The starting design is a 63-residue minibinder that lays two helices against its target, a polysaccharide deacetylase family protein from Bacteroidota.

Target: MYLVRTPAPVSWLYPKLLWHGDRDRKVVYLTFDDGPVPEATPWVLDRLASHGAQATFFCVGSNADAYPELVERIRAEGHGIGGHTWDHRNGRKEQDRAYFRSVISCQNALATHLFRPPYGRLNRHQMHLLSRRYCIVMWDVLSGDFDARCSPDRCARNVLFHARNGSIVVFHDSVKAWPRLREALPRVLTDLQEQGYSFEALPGSTTDLPDSFQASMPPTRS

Starting design: MDYYLEQMKKRFELAFSYFRKNYNKDNDDFKVVKEALREAYDYFEKKGLISKEIKEEFYKVFK

Folding the sequences together gives this model.
């Protein structure tokens, strides 16, 4: 079971994780997990280029190693790159040492400070250690493109209904997600642009994101 | 005194107050918030950072 929209109190409990960007800027941060793969990644890049859009790709290390030319294209076209472990490990199911090796080898091979845990899962110990080196990127909106029971129309609607200023949105440039991705992404790009959104890559050049990037604190009662 | 842990304690208390005030078993958001609160509680309780008052209230809600 997964939620399309991340509830705000979850972000309050994990402030070292990046859940969204600046809520005062009309920007959506599209992100693509599990690539690069020749079946999907070039097409995603073409669709982004046709809309003047930038995005961030959380690459699995073994895929990046197999398709280095696709990684080079992602960089050359101005997108962000993050790591997604070497072999797509679930942090909740792995011993910490093996998990850290998979994360670190991927991050080093991609030369990136951006990291997204596969399945959005890591334990708090892993979170504390990894957040000292990396910006751990979660999300605001899941498209559901990985779910074969989800129609492409529903994937597009999941994003269009829930995305707002600063939303980090998850798609997958993967073989598994391709049937839904190929239909949903063009609609999302067109319709959000018509609503006045721009599409930016996540900042990847600093370990200290500005406080304003995810600045909203929960309301306090004084 | 660890400033980060002090801020995290405040965030936990705020999220827990939100949950108690707004909880609705028919809203799936609260299933995810409940899981996150339980994880955070266990972490801070092991570190001795949960007040007696919060421990009693948490037990009433999360038996």
């Amino acid at each position: 079971m997964y939620l399309v929209r991340t509830p705000a109190p979850v972000s309050w409990l994990y402030p070292k994780l990046l859940w969204h960007g600046d809520r005062d800027r009309k920007v959506v941060y599209l992100t693509f997990d599990d690539g690069p793969v020749p079946e999907a990644t070039p097409w995603v890049l073409d669709r982004l280029a046709s809309h003047g859009a930038q995005a961030t790709f959380f690459c699995v290390g073994s895929n990046a190693d197999a398709y280095p030319e696709l990684v080079e294209r992602i960089r050359a076209e101005g997108h962000g790159i993050g790591g997604h472990t070497w072999d797509h490990r679930n942090g909740r199911k792995e011993q910490d040492r093996a998990y850290f090796r998979s994360v670190i080898s991927c991050q080093n091979a991609l030369a990136t400070h951006l990291f997204r845990p596969p399945y959005g899962r890591l334990n708090r110990h892993q979170m504390h250690l990894l957040s000292r080196r990396y910006c751990i990127v979660m999300w605001d909106v899941l498209s559901g493109d990985f779910d074969a029971r989800c129609s492409p129309d529903r994937c597009a609607r999941n994003v269009l209904f829930h995305a707002r200023n600063g939303s980090i949105v998850v798609f997958h440039d993967s073989v598994k997600a391709w049937p839904r991705l190929r239909e949903a992404l063009p609609r999302v790009l067109t319709d959000l642009q018509e609503q006045g959104y721009s599409f930016e890559a996540l900042p990847g050049s600093t370990t200290d994101l500005p406080d304003s990037f995810q600045a909203s604190m929960p309301p306090t009662r004084s | 005194m660890d400033y980060y842990l002090e801020q995290m304690k405040k965030r936990f208390e705020l999220a827990f107050s939100y949950f108690r005030k707004n909880y609705n078993k028919d809203n799936d958001d609260f299933k995810v918030v409940k899981e996150a609160l339980r994880e955070a509680y266990d972490y801070f309780e092991k570190k001795g950072l949960i007040s007696k008052e919060i421990k009693e209230e948490f037990y009433k809600v999360f038996k």

Helix 1 covers target P9, W12, L13 and P15, while helix 2 runs from target L3 and P7 to Y14 and R124. All structures and binding effects here are computed and await experimental confirmation. Each candidate modifies the incumbent, the best design so far.

Candidate 1 carries L14Y/Y43E. Binder L14 rests on target W12 and P218, and binder Y43 on target R124. The predicted interface is far more stable, and both mutations are kept. Binder Y14 adds target M217, while E43 forms a salt bridge with target R124 and a hydrogen bond to H128. Broader aromatic packing and charge pairing could each contribute.

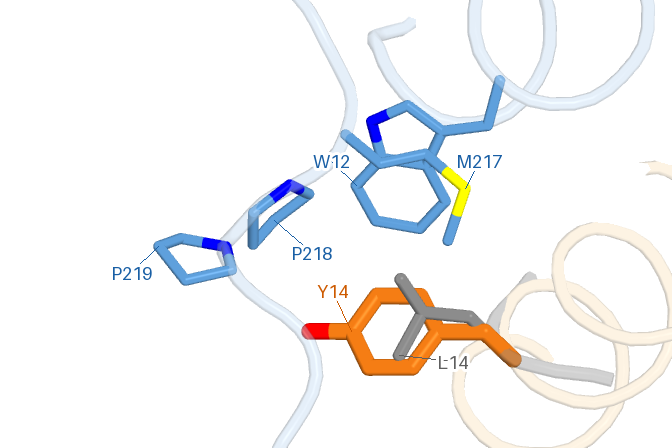
L14Y beside target W12, M217 and P218, with the old side chain gray, the new one orange and target residues blue. Each close-up shows one of several predicted models, with close polar atoms joined by dashes; the text counts only contacts that most of the models share.

Candidate 2, Y4L/Y18R/E43P, alters residues touching target K16, P9, W12, R124 and H128. Predicted binding suffers greatly, and the incumbent stays. No reliable pose emerges, though proline may disrupt helix 2 and arginine may suit the nonpolar patch poorly.

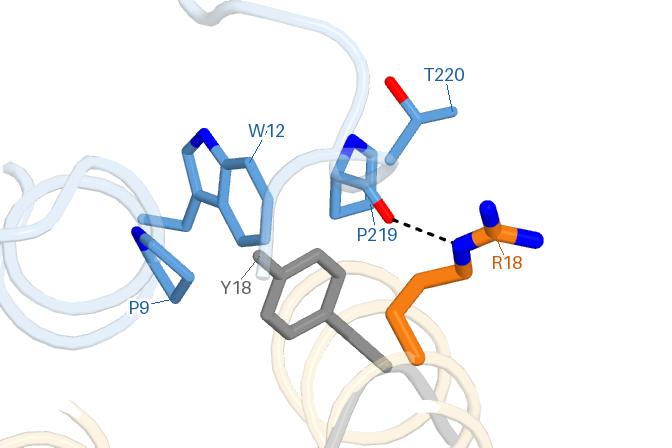
Y18R beside target P9 and W12.

Candidate 3 introduces Q7D/E39D/L49V. Of these, only E39 has steady partners, target Y14 and R92. This binder is a stronger predicted hit and becomes the incumbent. Binder D39 keeps both partners and adds a salt bridge to target R124, which also gains a hydrogen bond from binder Y4. D7 grazes target P15. The shorter acid at position 39 may fit better between the arginines.

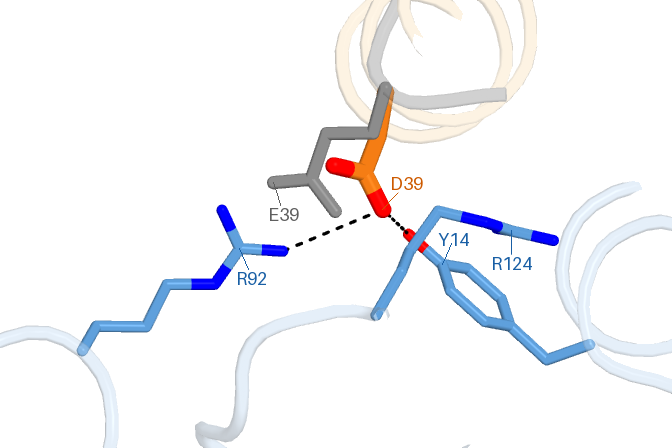
E39D beside target Y14, R92 and R124.

Candidate 4 is D7N/F12L/A36G. D7 and F12 lightly touch target P15 and L13, and A36 sits against target Y14. Swapped into the incumbent, the mutations sharply impair modelled binding and are dropped. All three new residues make only glancing contact. Glycine removes a packing methyl group and may loosen the helix.

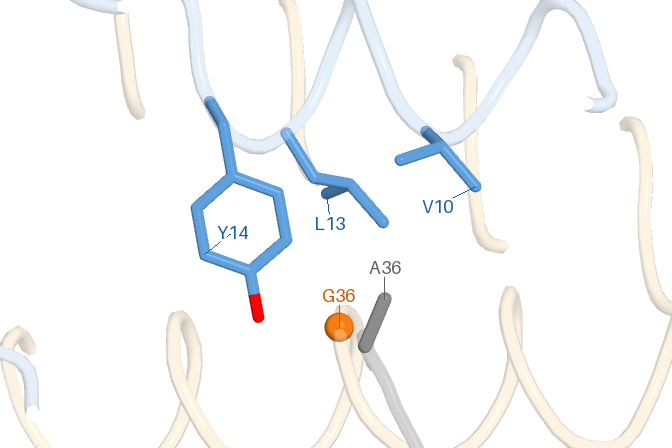
A36G beside target V10, L13 and Y14.

Candidate 5 makes the single mutation A40T, where alanine just reaches target L13 and R124. The modelled interface is more stable, and T40 is retained. Threonine packs against L13 and hydrogen-bonds to R124, so its methyl and hydroxyl groups appear to suit this boundary between nonpolar and charged surface.

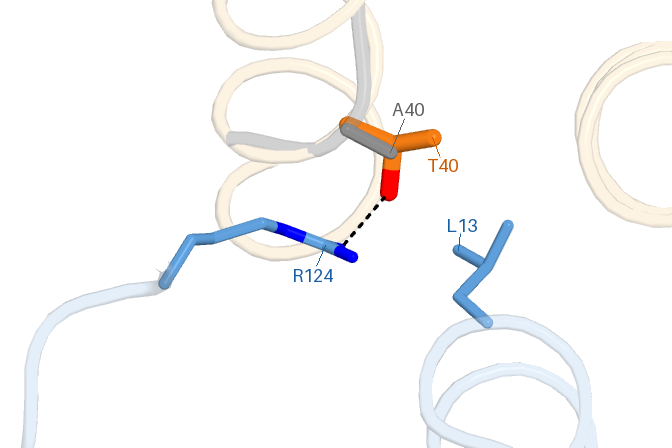
A40T beside target L13 and R124.

Candidate 6 places D28E/D29G in the loop between the helices. D28 brushes target L3, while D29 pairs with target R5 and lies against P7. Computed binding suffers, and neither mutation is kept. The R5 salt bridge disappears, as do contacts from binder K31 to target M1 and binder E35 to target R121. Together these losses may explain the decline.

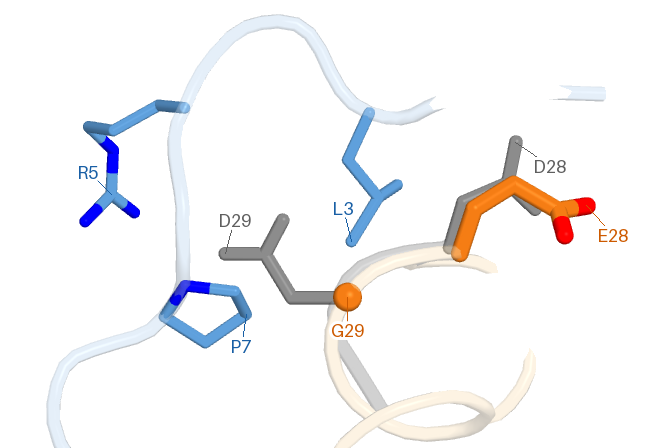
D28E/D29G beside target L3, R5 and P7.

Candidate 7 carries R11Y/V33P. R11 hydrogen-bonds to the backbone of target W12 and lies along P15 and M217, while V33 covers target P7 and P9. The binder is a much weaker predicted hit and is discarded. Its placement is uncertain, but losing arginine's hydrogen bond and putting proline in a helix are both plausible costs.

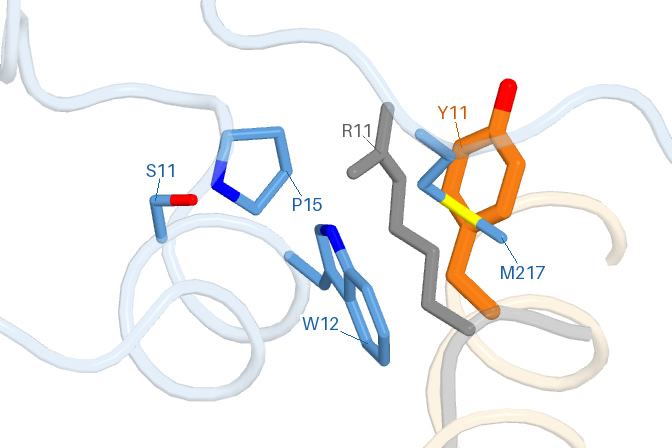
R11Y overlaid on the earlier design's pose, beside target W12, P15 and M217.

Candidate 8 is Y14F/D39E/T40M. Binder Y14 contacts target W12, M217 and P218, D39 bonds to target Y14 and R124, and T40 meets target L13 and R124. These mutations severely impair predicted binding, so the incumbent stands. F14 loses target M217, E39 pairs with target R92 instead of R124, and M40 lacks threonine's hydrogen bond. A looser hold on R124 probably contributes.

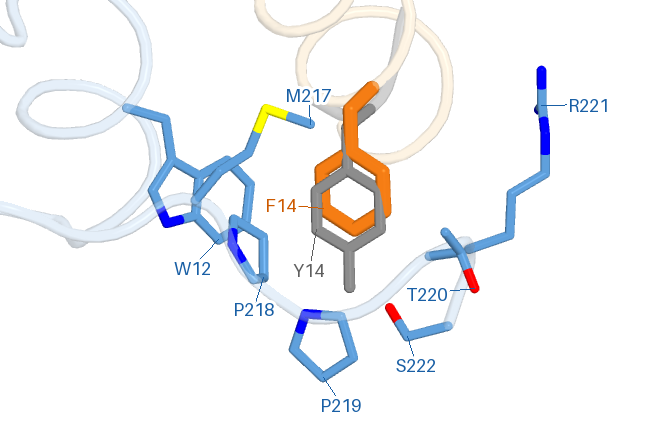
Y14F beside target W12, M217 and P218.

Candidate 9 combines Y4F/D28N/D39E/E43M. Y4, D39 and E43 all make polar contacts with target R124, and D28 skims target L3. The predicted interface is less stable, and the set is dropped. N28 reaches target M1, but those polar bonds to R124 vanish along with contacts to H128, which likely outweighs the gain.

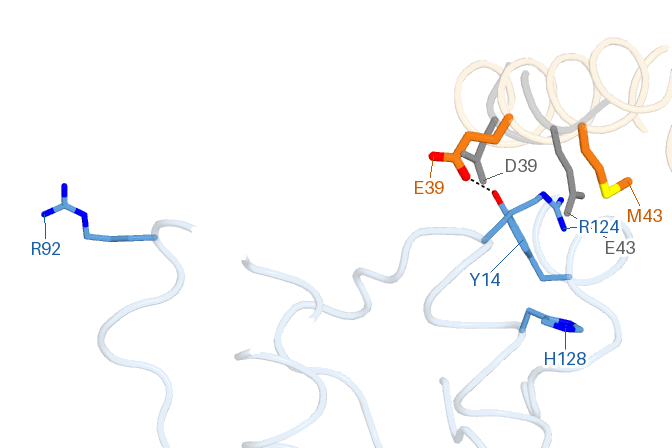
D39E/E43M beside target Y14, R92, R124 and H128.

Candidate 10 introduces D29G/V32A/F44L/I50L. D29 pairs with target R5, V32 rests on target M1 and L3, and the other two lack steady target contacts. Predicted binding improves, and all four carry forward. The R5 salt bridge is lost, A32 touches the target only lightly, and binder A36 gains target V10. The contacts do not readily explain the improvement, and since D29G also appears in candidate 6, its own effect is unresolved.

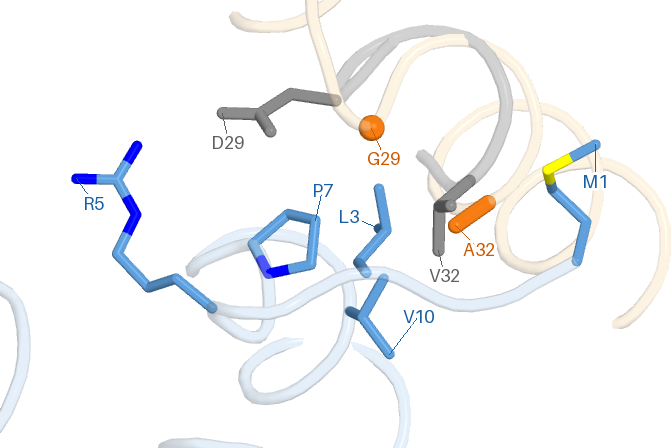
D29G/V32A beside target L3, R5, P7 and V10.

Candidate 11 is M8L/K9L/E43Y/K46G. M8 covers target L13 and P15, E43 bonds to target R124 and H128, and neither lysine steadily engages the target. The binder is a comparable predicted hit, so the incumbent remains. L8 makes lighter contact, Y43 lies against R124 and H128, and binder R11 gains packing on target W12. Added packing may offset the lost polar bonds.

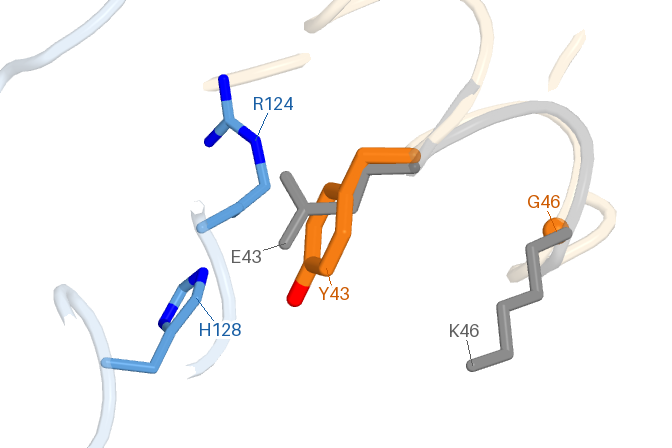
E43Y/K46G with target R124 and H128.

Candidate 12 carries Y18N/Y23K/D28E/L37V. Both tyrosines contact target P9, D28 grazes target L3, and L37 rests on target L13. Placed in the incumbent, the mutations impair computed binding and are not kept. E28 gains packing on target M1 and L3, but N18 and K23 miss P9, and V37 scarcely reaches L13. Reduced nonpolar coverage is the likely cost.

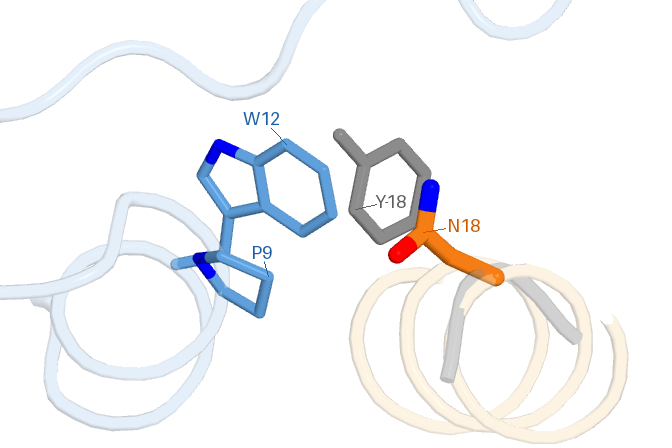
Y18N beside target P9 and W12.

Candidate 13, Y14K/Y18L/D39G/T40L, replaces two tyrosines on target W12, the acid bonded to target Y14 and R124, and the threonine on target L13. The interface is expected to be far less stable, and the incumbent holds. No dependable pose is available, but weakening both helices' contacts at once could be responsible.

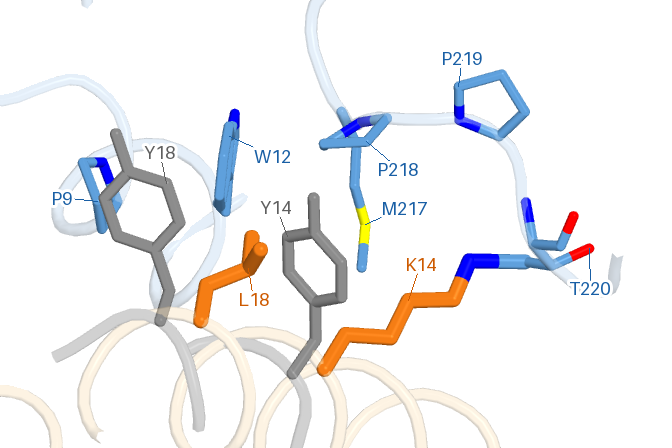
Y14K/Y18L beside target P9, W12, M217 and P218.

Candidate 14 is Y18E/E43F. Y18 spans target P9 and W12, and E43 bonds to target R124 and H128. Modelled binding suffers, and the pair is dropped. E18 loses P9, F43 retains only packing on R124, and binder Y4 loses its hydrogen bond to that arginine. An acid probably suits the nonpolar patch poorly, while phenylalanine cannot replace glutamate's polar bonds.

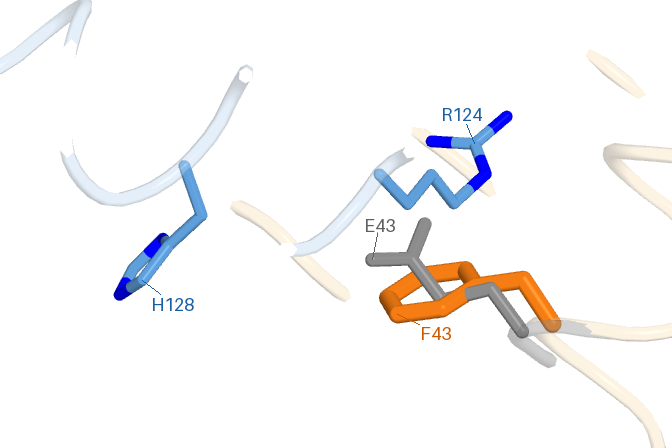
E43F beside target R124 and H128.

Candidate 15 combines Y4E/R11Y/A15G/E35F. Y4 touches target K16, R124 and H128, R11 bonds to the target W12 backbone, A15 sits on target L13, and E35 pairs with target R121. The mutations greatly impair predicted binding and are discarded. E4 gains a salt bridge to K16, but the backbone bond and R121 pairing disappear, and binder positions 8 and 15 lose their packing. Helix 1 plausibly seats less well.

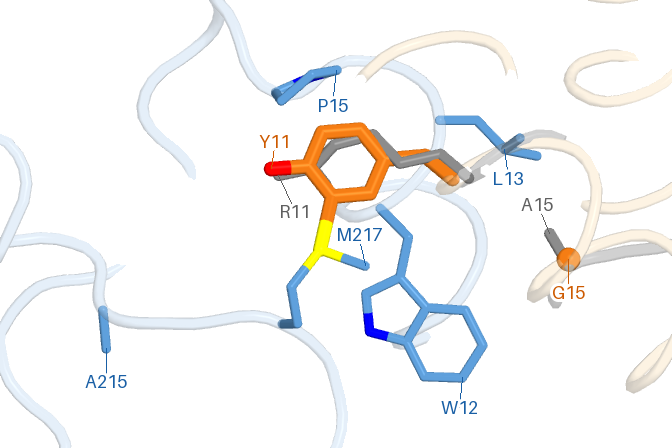
R11Y/A15G beside target W12, L13, P15 and M217.

The best design overall is candidate 10, which carries Q7D/L14Y/D29G/V32A/E39D/A40T/Y43E/F44L/L49V/I50L. It is predicted to bind far better than the start, with a confidently modelled interface.

Final design: MDYYLEDMKKRFEYAFSYFRKNYNKDNDGFKAVKEALRDTYDELEKKGVLSKEIKEEFYKVFK

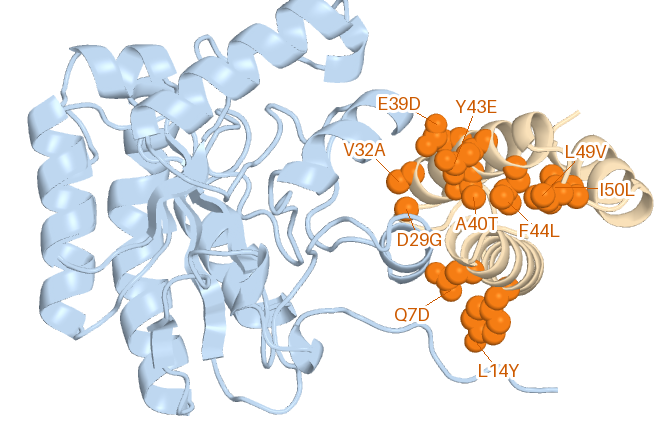
The final complex, with the target pale blue, the binder pale orange and side chains that differ from the start as orange spheres.

The predictions favor broad coverage of the target's nonpolar patch. Binder Y14 and Y18 cover target W12 and extend to M217, P218 and P9, while binder R11 holds the W12 backbone. Binder M8, A15, A36 and L37 surround target L13. So does T40, the only mutation tested alone, although its hydrogen bond to R124 does not persist in the final model.

At the target's basic patch, the predictions favor polar partners: binder D39 for target Y14 and R124, binder E35 for target R121, and binder Y4 and E43 for target R124 and H128. Tyrosine appears tolerable at position 43, and the salt bridge to target R5 is dispensable in at least one combination. On the evidence of combined mutations, the predictions disfavor proline in helix 2, glycine at helical contact positions, lengthening D39 to glutamate, and replacing binder R11, Y14 or Y18.